The target is small ribosomal subunit protein uS9 from Elusimicrobiota.

Target sequence: MGKNEAVRATGRRKNAIAQVRVLPKGEGKITVNAKPVEIYFNGLPHQVRDVRSPLEVIESAKGNDYVVKVIGGGISGQAGAARHAIARALVKVDEKNKKALKAAGFLTRDPRMVERKKSGQPKARKRFQYSKR

Starting nanobody, numbered sequentially along the chain: QVKLQESGGGLVQPGESLTLSCAVSVRLSTVHRMGWYRQAPGKQREMVASIAIDGIAKYLDSVKGRFTVSRDNTKNTVKLQMNSLKPEDTAIYYCNAREYRNNREAEYWGQGTQVTVSS

In silico complex, binder last:
Amino acid sequence: MGKNEAVRATGRRKNAIAQVRVLPKGEGKITVNAKPVEIYFNGLPHQVRDVRSPLEVIESAKGNDYVVKVIGGGISGQAGAARHAIARALVKVDEKNKKALKAAGFLTRDPRMVERKKSGQPKARKRFQYSKR
Amino acid sequence: QVKLQESGGGLVQPGESLTLSCAVSVRLSTVHRMGWYRQAPGKQREMVASIAIDGIAKYLDSVKGRFTVSRDNTKNTVKLQMNSLKPEDTAIYYCNAREYRNNREAEYWGQGTQVTVSS
């Protein structure tokens, strides 16, 4: 009896890349490169907390297990990449999760970035009647 | 800053019901966990009920089946329905909220509301 329909996602932070596979009917366990997350990060509480933080935002996520593979980057980057991967996977699990995960900053790859510089120099075209601002 | 204000406490007799309410100063959609804690005289503060943004609730074993926590995102409130109250439920009840800001979890507390169940 082997039905395996895992949700998958990729996350990134600088040079680190993480791939996650979500296993249903779990207990909120996270493994990183075949080790429990606490062991992989050598008990460092900041990195472990970062990786687990999407499960604190989405309580139903604690009903799954997570298998993460990370490559590249350093310890902090890998924790961020893993968090990003898990968060993206949780959006695929249920789109309703997106708003809370975005508000927490776990979906930081928003592509929309608009910045406009205000030019104050060229006044040649009008000296006459242009209103304030 | 998240500000929390509890209401609905009071004096009741055993077996009666109370509804506690917590008004929250920000949209609940950014608050990933709301909870109710209580502290009786001489005891440590304990979690009574919590509810996550996805609606999953958890309860202290001794109140399970009698208390129900809910959130109303339209009114930015979280409620605790307390049925079949017992003298041991006497305590100050505190609303608690948790949200992520700046990649850190921030925790906020209300000032508390007294619930007294006379014996």
């Amino acid at each position: 009896m082997g039905k395996n329909e895992a949700v998958r996602a990729t996350g990134r932070r600088k040079n680190a890349i993480a791939q996650v596979r979500v296993l249903p009917k779990g207990e909120g366990k996270i493994t990183v490169n075949a080790k429990p997350v606490e062991i992989y990060f050598n008990g460092l509480p900041h990195q472990v907390r970062d990786v687990r933080s999407p499960l604190e935002v989405i309580e139903s996520a604690k009903g799954n297990d997570y298998v993460v593979k990370v490559i590249g980057g350093g310890i902090s980057g890998q924790a961020g990449a893993a968090r990003h991967a898990i968060a993206r996977a949780l959006v695929k699990v249920d789109e309703k999760n997106k708003k809370a995960l975005k508000a927490a900053g776990f979906l930081t790859r928003d592509p929309r970035m608009v910045e406009r510089k205000k030019s104050g120099q060229p006044k040649a075209r009008k000296r006459f009647q242009y209103s304030k601002r | 800053q998240v500000k929390l204000q509890e209401s609905g406490g009071g004096l009741v007799q055993p077996g009666e019901s109370l509804t506690l309410s917590c008004a929250v100063s920000v949209r609940l959609s950014t608050v990933h966990r709301m909870g109710w804690y209580r502290q009786a005289p001489g005891k440590q503060r304990e979690m009574v009920a919590s509810i996550a943004i996805d609606g999953i609730a958890k309860y202290l074993d001794s109140v399970k089946g009698r208390f129900t926590v809910s959130r109303d995102n339209t009114k930015n409130t979280v409620k605790l329905q307390m049925n079949s109250l017992k003298p041991e439920d006497t305590a100050i009840y505190y609303c608690n909220a948790r949200e992520y800001r700046n990649n850190r979890e921030a925790e906020y507390w209300g000032q508390g509301t007294q619930v007294t169940v006379s014996s």

All structures and effects here are computed, with each outcome decided by a score of the predicted interface and none by experiment.

## Candidate 1: positions 100 and 103

With Tyr100Phe and Asn103Met in CDR3, computed binding goes up. Phe100 keeps tyrosine's contacts with target Val57, Ala104 and Phe106 and adds Ser53 and Glu56. Met103 trades asparagine's hydrogen bond to target Arg83 for a backbone hydrogen bond with Ala104 and packing against Gly105, Phe106 and Pro111. Broader nonpolar contact plausibly outweighs the lost bonds, including one from binder His32 to the target Glu56 backbone. This becomes the working design.

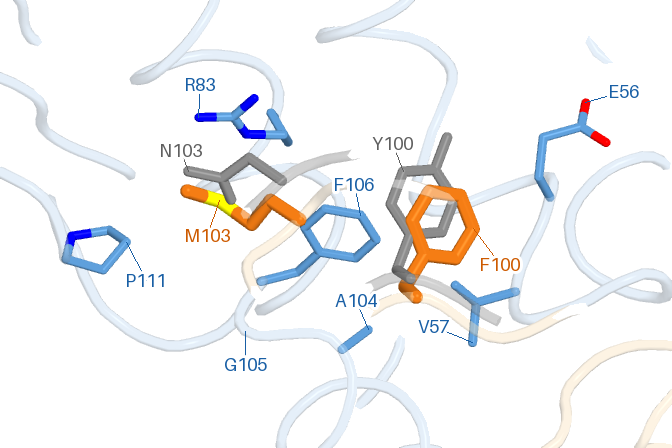
Tyr100Phe and Asn103Met near target Val57, Arg83, Ala104 and Phe106, with old side chains gray, new ones orange and target residues blue. The close-ups each come from a single predicted structure, whose polar contacts are dashed; the text goes by what most predictions agree on, which may be fewer bonds.

## Candidate 2: positions 54 and 100

Asp54Phe with Phe100Trp scores far below the working design. No reliable pose emerges. Asp54, in CDR2, hydrogen bonds to target Ser60 and the backbone of Glu59 and Ser60, which a phenyl ring cannot do, although the bulkier Trp100 may also contribute.

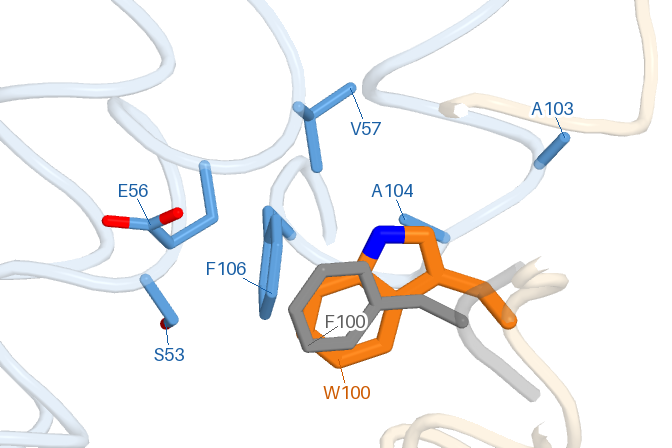
Phe100Trp laid onto the earlier pose, near target Val57, Ala104 and Phe106.

## Candidate 3: positions 32 and 100

The modelled interface deteriorates sharply with His32Asn and Phe100Tyr. In CDR1, Asn32 retains histidine's contact with target Val57 and adds a hydrogen bond to the Glu56 backbone. Tyr100, however, loses target Ser53, and binder Met103 loses target Gly105. These small shifts hardly explain so large a drop.

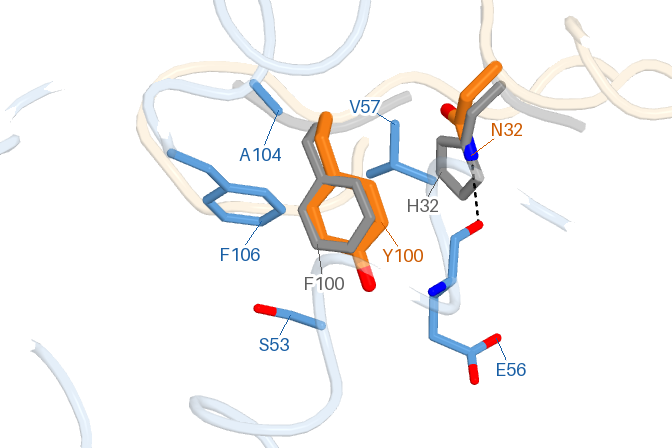
His32Asn and Phe100Tyr beside target Ser53, Glu56 and Val57.

## Candidate 4: positions 33 and 54

Arg33Asp and Asp54Ile are predicted to impair binding severely. The model cannot place this nanobody with confidence. Arg33, in CDR1, normally forms a salt bridge with target Glu59, which aspartate would be expected to repel, and isoleucine lacks Asp54's hydrogen-bonding oxygens.

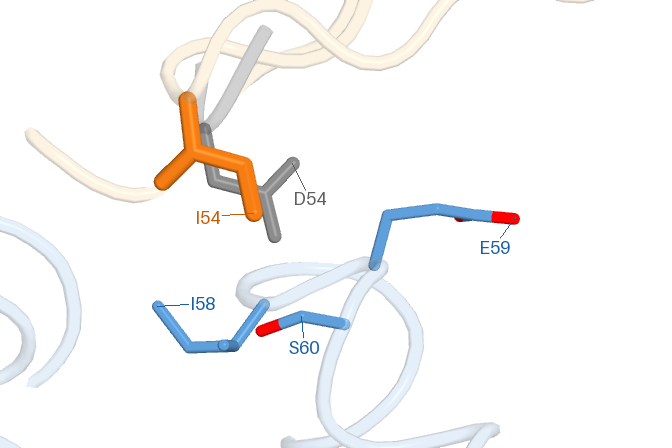
Asp54Ile laid onto the earlier pose, beside target Ile58, Glu59 and Ser60.

## Candidate 5: positions 100 and 103

Combining Phe100Tyr with Met103Gly sends computed binding down. Tyr100 loses target Glu56, while Gly103 only grazes target Arg83 and Ala104, giving up methionine's packing and backbone bond. Binder His32 and Arg33 gain hydrogen bonds to the target Glu56 backbone, but these apparently cannot replace the CDR3 contacts.

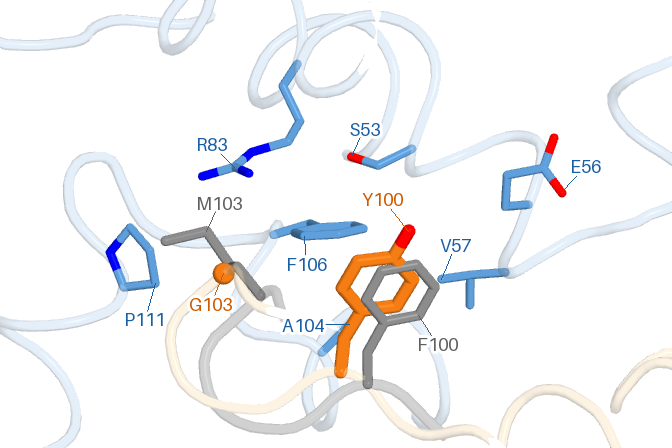
Phe100Tyr and Met103Gly near target Glu56, Arg83, Ala104 and Phe106.

## Candidate 6: positions 30 and 100

The pair Thr30Trp and Phe100Tyr is inferior by the score. Trp30, in CDR1, rests against target Ala103, which threonine only brushed, but Tyr100 again loses target Glu56. Its recurrence in weaker candidates suggests that the hydroxyl suits this largely nonpolar patch poorly, though the swap is never made alone.

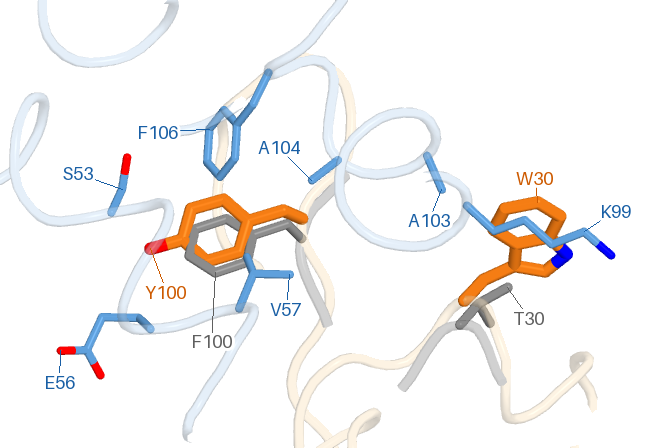
Thr30Trp and Phe100Tyr near target Glu56, Val57 and Ala103.

## Candidate 7: positions 53 and 103

Computed binding falls steeply with Ile53Met and Met103Asp. Met53, in CDR2, touches target Ala100 as isoleucine did. Asp103 forms a salt bridge with target Arg83, but the pose shifts, and methionine's contacts with target Ala104, Gly105, Phe106 and Pro111 disappear. An ion pair seems a poor substitute for packing along this loop.

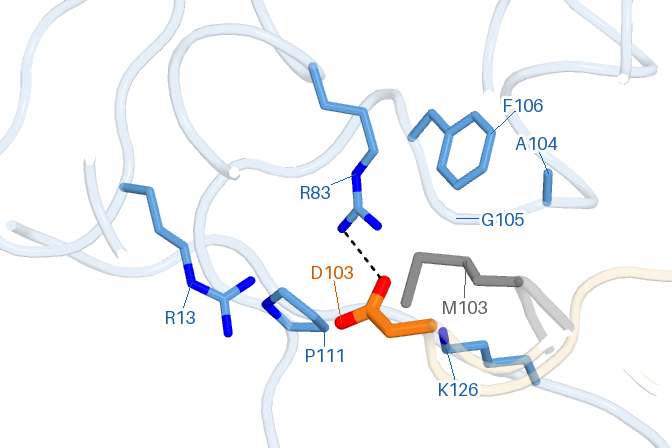
Met103Asp near target Arg83, Gly105, Phe106 and Pro111.

## Candidate 8: positions 53 and 99

Ile53Val with Glu99Arg scores above the working design. The smaller Val53 still meets target Ala100, and CDR3 position 99 has no stable target contact with either charge. Binder Met103 even loses target Pro111, so the contacts leave the gain unexplained. Both swaps join the working design.

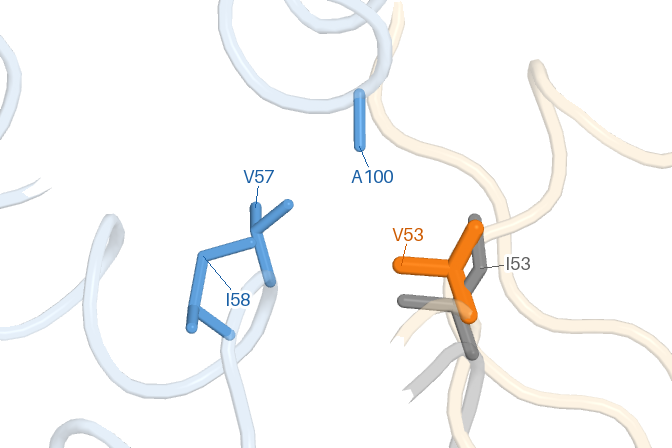
Ile53Val near target Val57, Ile58 and Ala100.

## Candidate 9: positions 54 and 104

Under Asp54Leu and Arg104Ser, the modelled interface deteriorates greatly. No dependable pose is found. Arg104, in CDR3, had no lasting target contact, so the likelier cause is leucine, which approximates aspartate's shape but cannot hydrogen bond through its side chain to target Glu59 or Ser60.

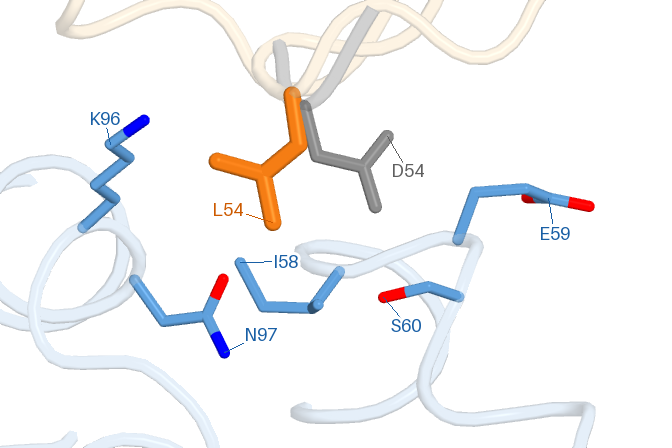
Asp54Leu laid onto the earlier pose, near target Ile58, Glu59 and Ser60.

## Candidate 10: positions 33 and 54

A candidate carrying Arg33Leu and Asp54Arg is far inferior by the score. Leu33 loses the salt bridge to target Glu59 and finds no steady partner. In a shifted pose, Arg54 abandons target Glu59 and Ser60 for a salt bridge with Asp94 and a hydrogen bond to Asn97, which apparently compensate poorly.

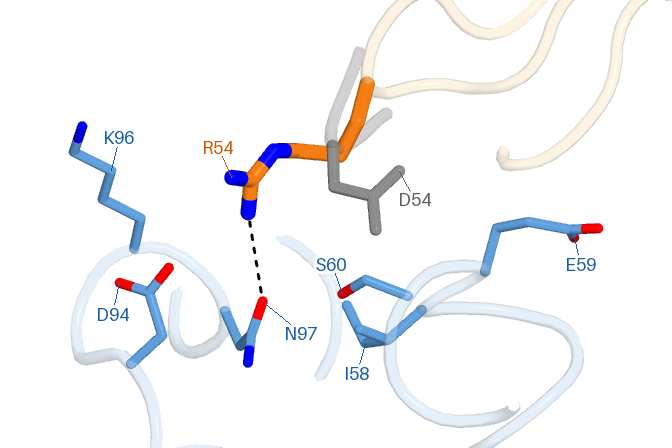
Asp54Arg near target Glu59, Ser60, Asp94 and Asn97.

## Candidate 11: positions 56 and 101

Ile56Leu and Arg101Asn are predicted to impair binding. Leu56, in CDR2, keeps target Glu59 but loses Ser60, perhaps because its branch sits farther from the backbone. In CDR3, Asn101 grazes only target Ala104, where arginine also brushed Ala103. Binder Phe100 loses target Ser53, although binder Met103 regains target Pro111.

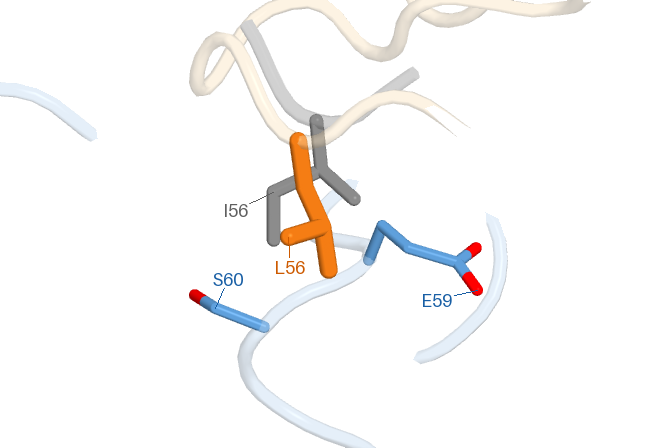
Ile56Leu beside target Glu59 and Ser60.

## Candidate 12: positions 54 and 56

Computed binding goes far down with Asp54Gly and Ile56Thr. Gly54 holds no steady contact and Thr56 scarcely reaches target Glu59, leaving little of their hold on Glu59 and Ser60. Binder Ser29 and Val53 also lose target Lys99 and Ala100, respectively. Since even glycine fares badly at 54, missing hydrogen bonds explain the pattern there better than crowding does.

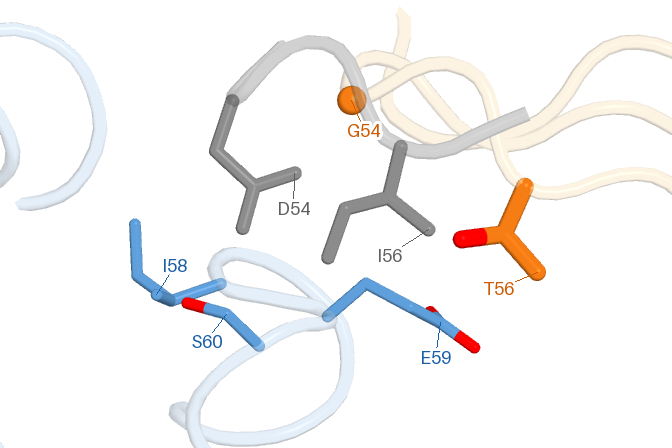
Asp54Gly and Ile56Thr beside target Ile58, Glu59 and Ser60.

## Candidate 13: positions 32 and 33

His32Asn with Arg33Glu scores far below the working design. The pose becomes uncertain. Glutamate could in principle complement target Lys62, which lies close to Arg33, but it would also face target Glu59 with like charge. That lost pairing is a plausible cause, though Asn32, replacing a contact residue for target Val57, may share the blame.

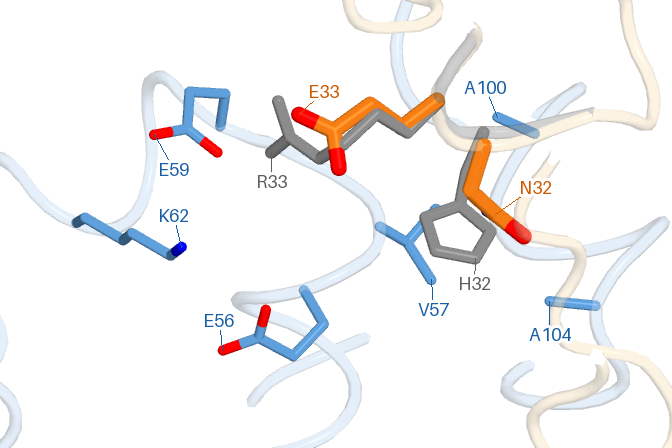
His32Asn and Arg33Glu laid onto the earlier pose, near target Val57, Glu59 and Lys62.

## Candidate 14: positions 29 and 106

With Ser29Trp and Ala106Ser, the modelled interface improves. In CDR1, Trp29 extends serine's contact with target Lys99 to Ala103, and binder Asp54 gains packing against target Ile58. CDR3 position 106 has no stable contact before or after, so the broad indole ring lying against the target helix is the likelier contributor. The working design takes both swaps.

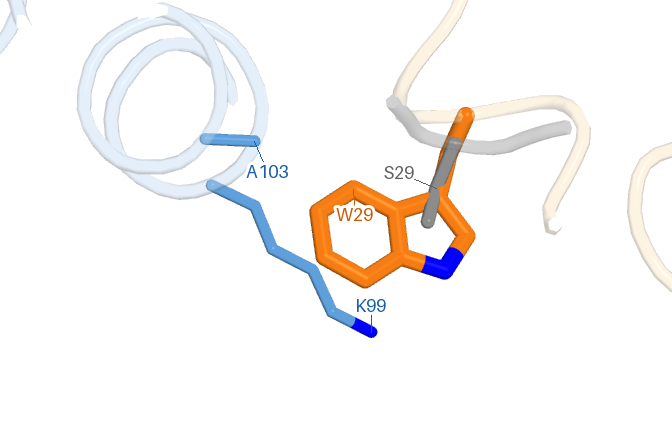
Ser29Trp beside target Lys99 and Ala103.

## Candidate 15: positions 56 and 100

Ile56Val and Phe100Trp are predicted to impair binding greatly. Val56 preserves the contacts with target Glu59 and Ser60, and Trp100 keeps all of phenylalanine's partners except target Glu56. The larger ring may fit poorly, but the contacts alone do not account for the size of the loss.

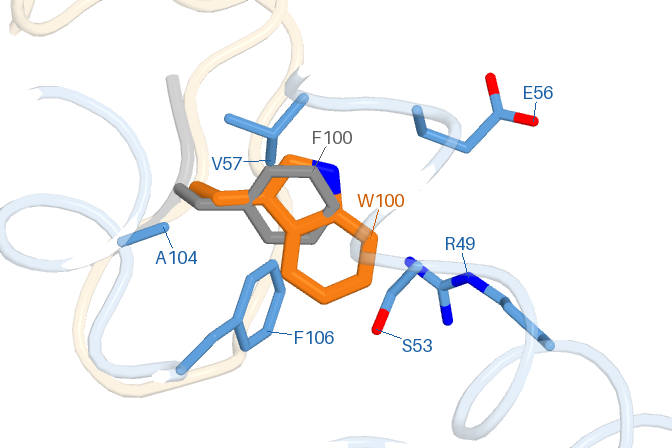
Phe100Trp among target Ser53, Glu56, Val57, Ala104 and Phe106.

## Candidate 16: positions 33 and 100

For Arg33Lys with Phe100Ala, computed binding goes down. Lys33 preserves the salt bridge to target Glu59, whereas Ala100 reaches only target Ala104, losing Ser53, Glu56, Val57 and Phe106. Binder Thr30 and Asp54 also lose target Ala103 and Ile58, respectively. The missing ring is the more evident cost.

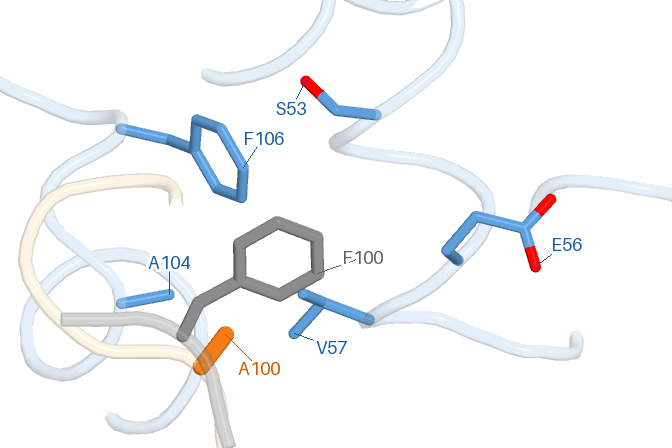
Phe100Ala near target Val57, Ala104 and Phe106.

## What the predictions favor

Candidate 14 is the best design, scoring far above the start with a confidently predicted interface. It carries Ser29Trp, Ile53Val, Glu99Arg, Tyr100Phe, Asn103Met and Ala106Ser.

Final sequence: QVKLQESGGGLVQPGESLTLSCAVSVRLWTVHRMGWYRQAPGKQREMVASIAVDGIAKYLDSVKGRFTVSRDNTKNTVKLQMNSLKPEDTAIYYCNARRFRNMRESEYWGQGTQVTVSS

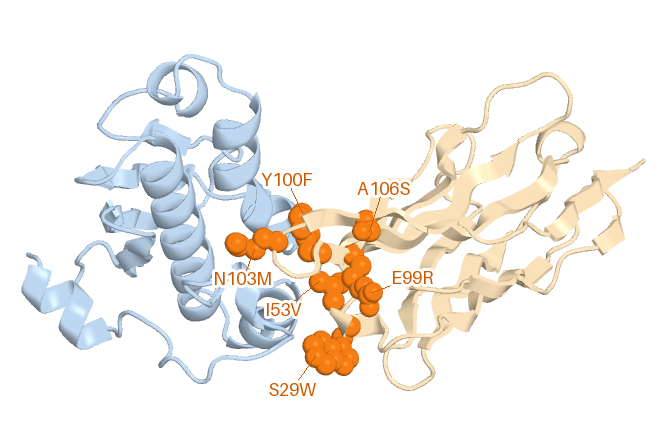
The final complex, with the target pale blue, the binder pale orange and side chains that differ from the start as orange spheres.

Because swaps come in pairs, individual preferences remain inferences. Around target Glu59 and Ser60, the predictions favor polar complementarity: binder Asp54 for hydrogen bonds, a positive side chain at 33 and Lys58 for salt bridges to Glu59, and Ile56 packing alongside. Every candidate that replaces Asp54 or removes the positive charge at 33 scores far lower.

Elsewhere they favor fitted nonpolar contact: binder Phe100 against target Val57, Ala104 and Phe106, Met103 along the target's Gly105 and Phe106 loop, Val53 on target Ala100, and Trp29 over target Lys99 and Ala103. They argue against tyrosine, tryptophan or alanine at binder position 100, against glycine or aspartate at 103, and against surrendering these contacts for a new salt bridge.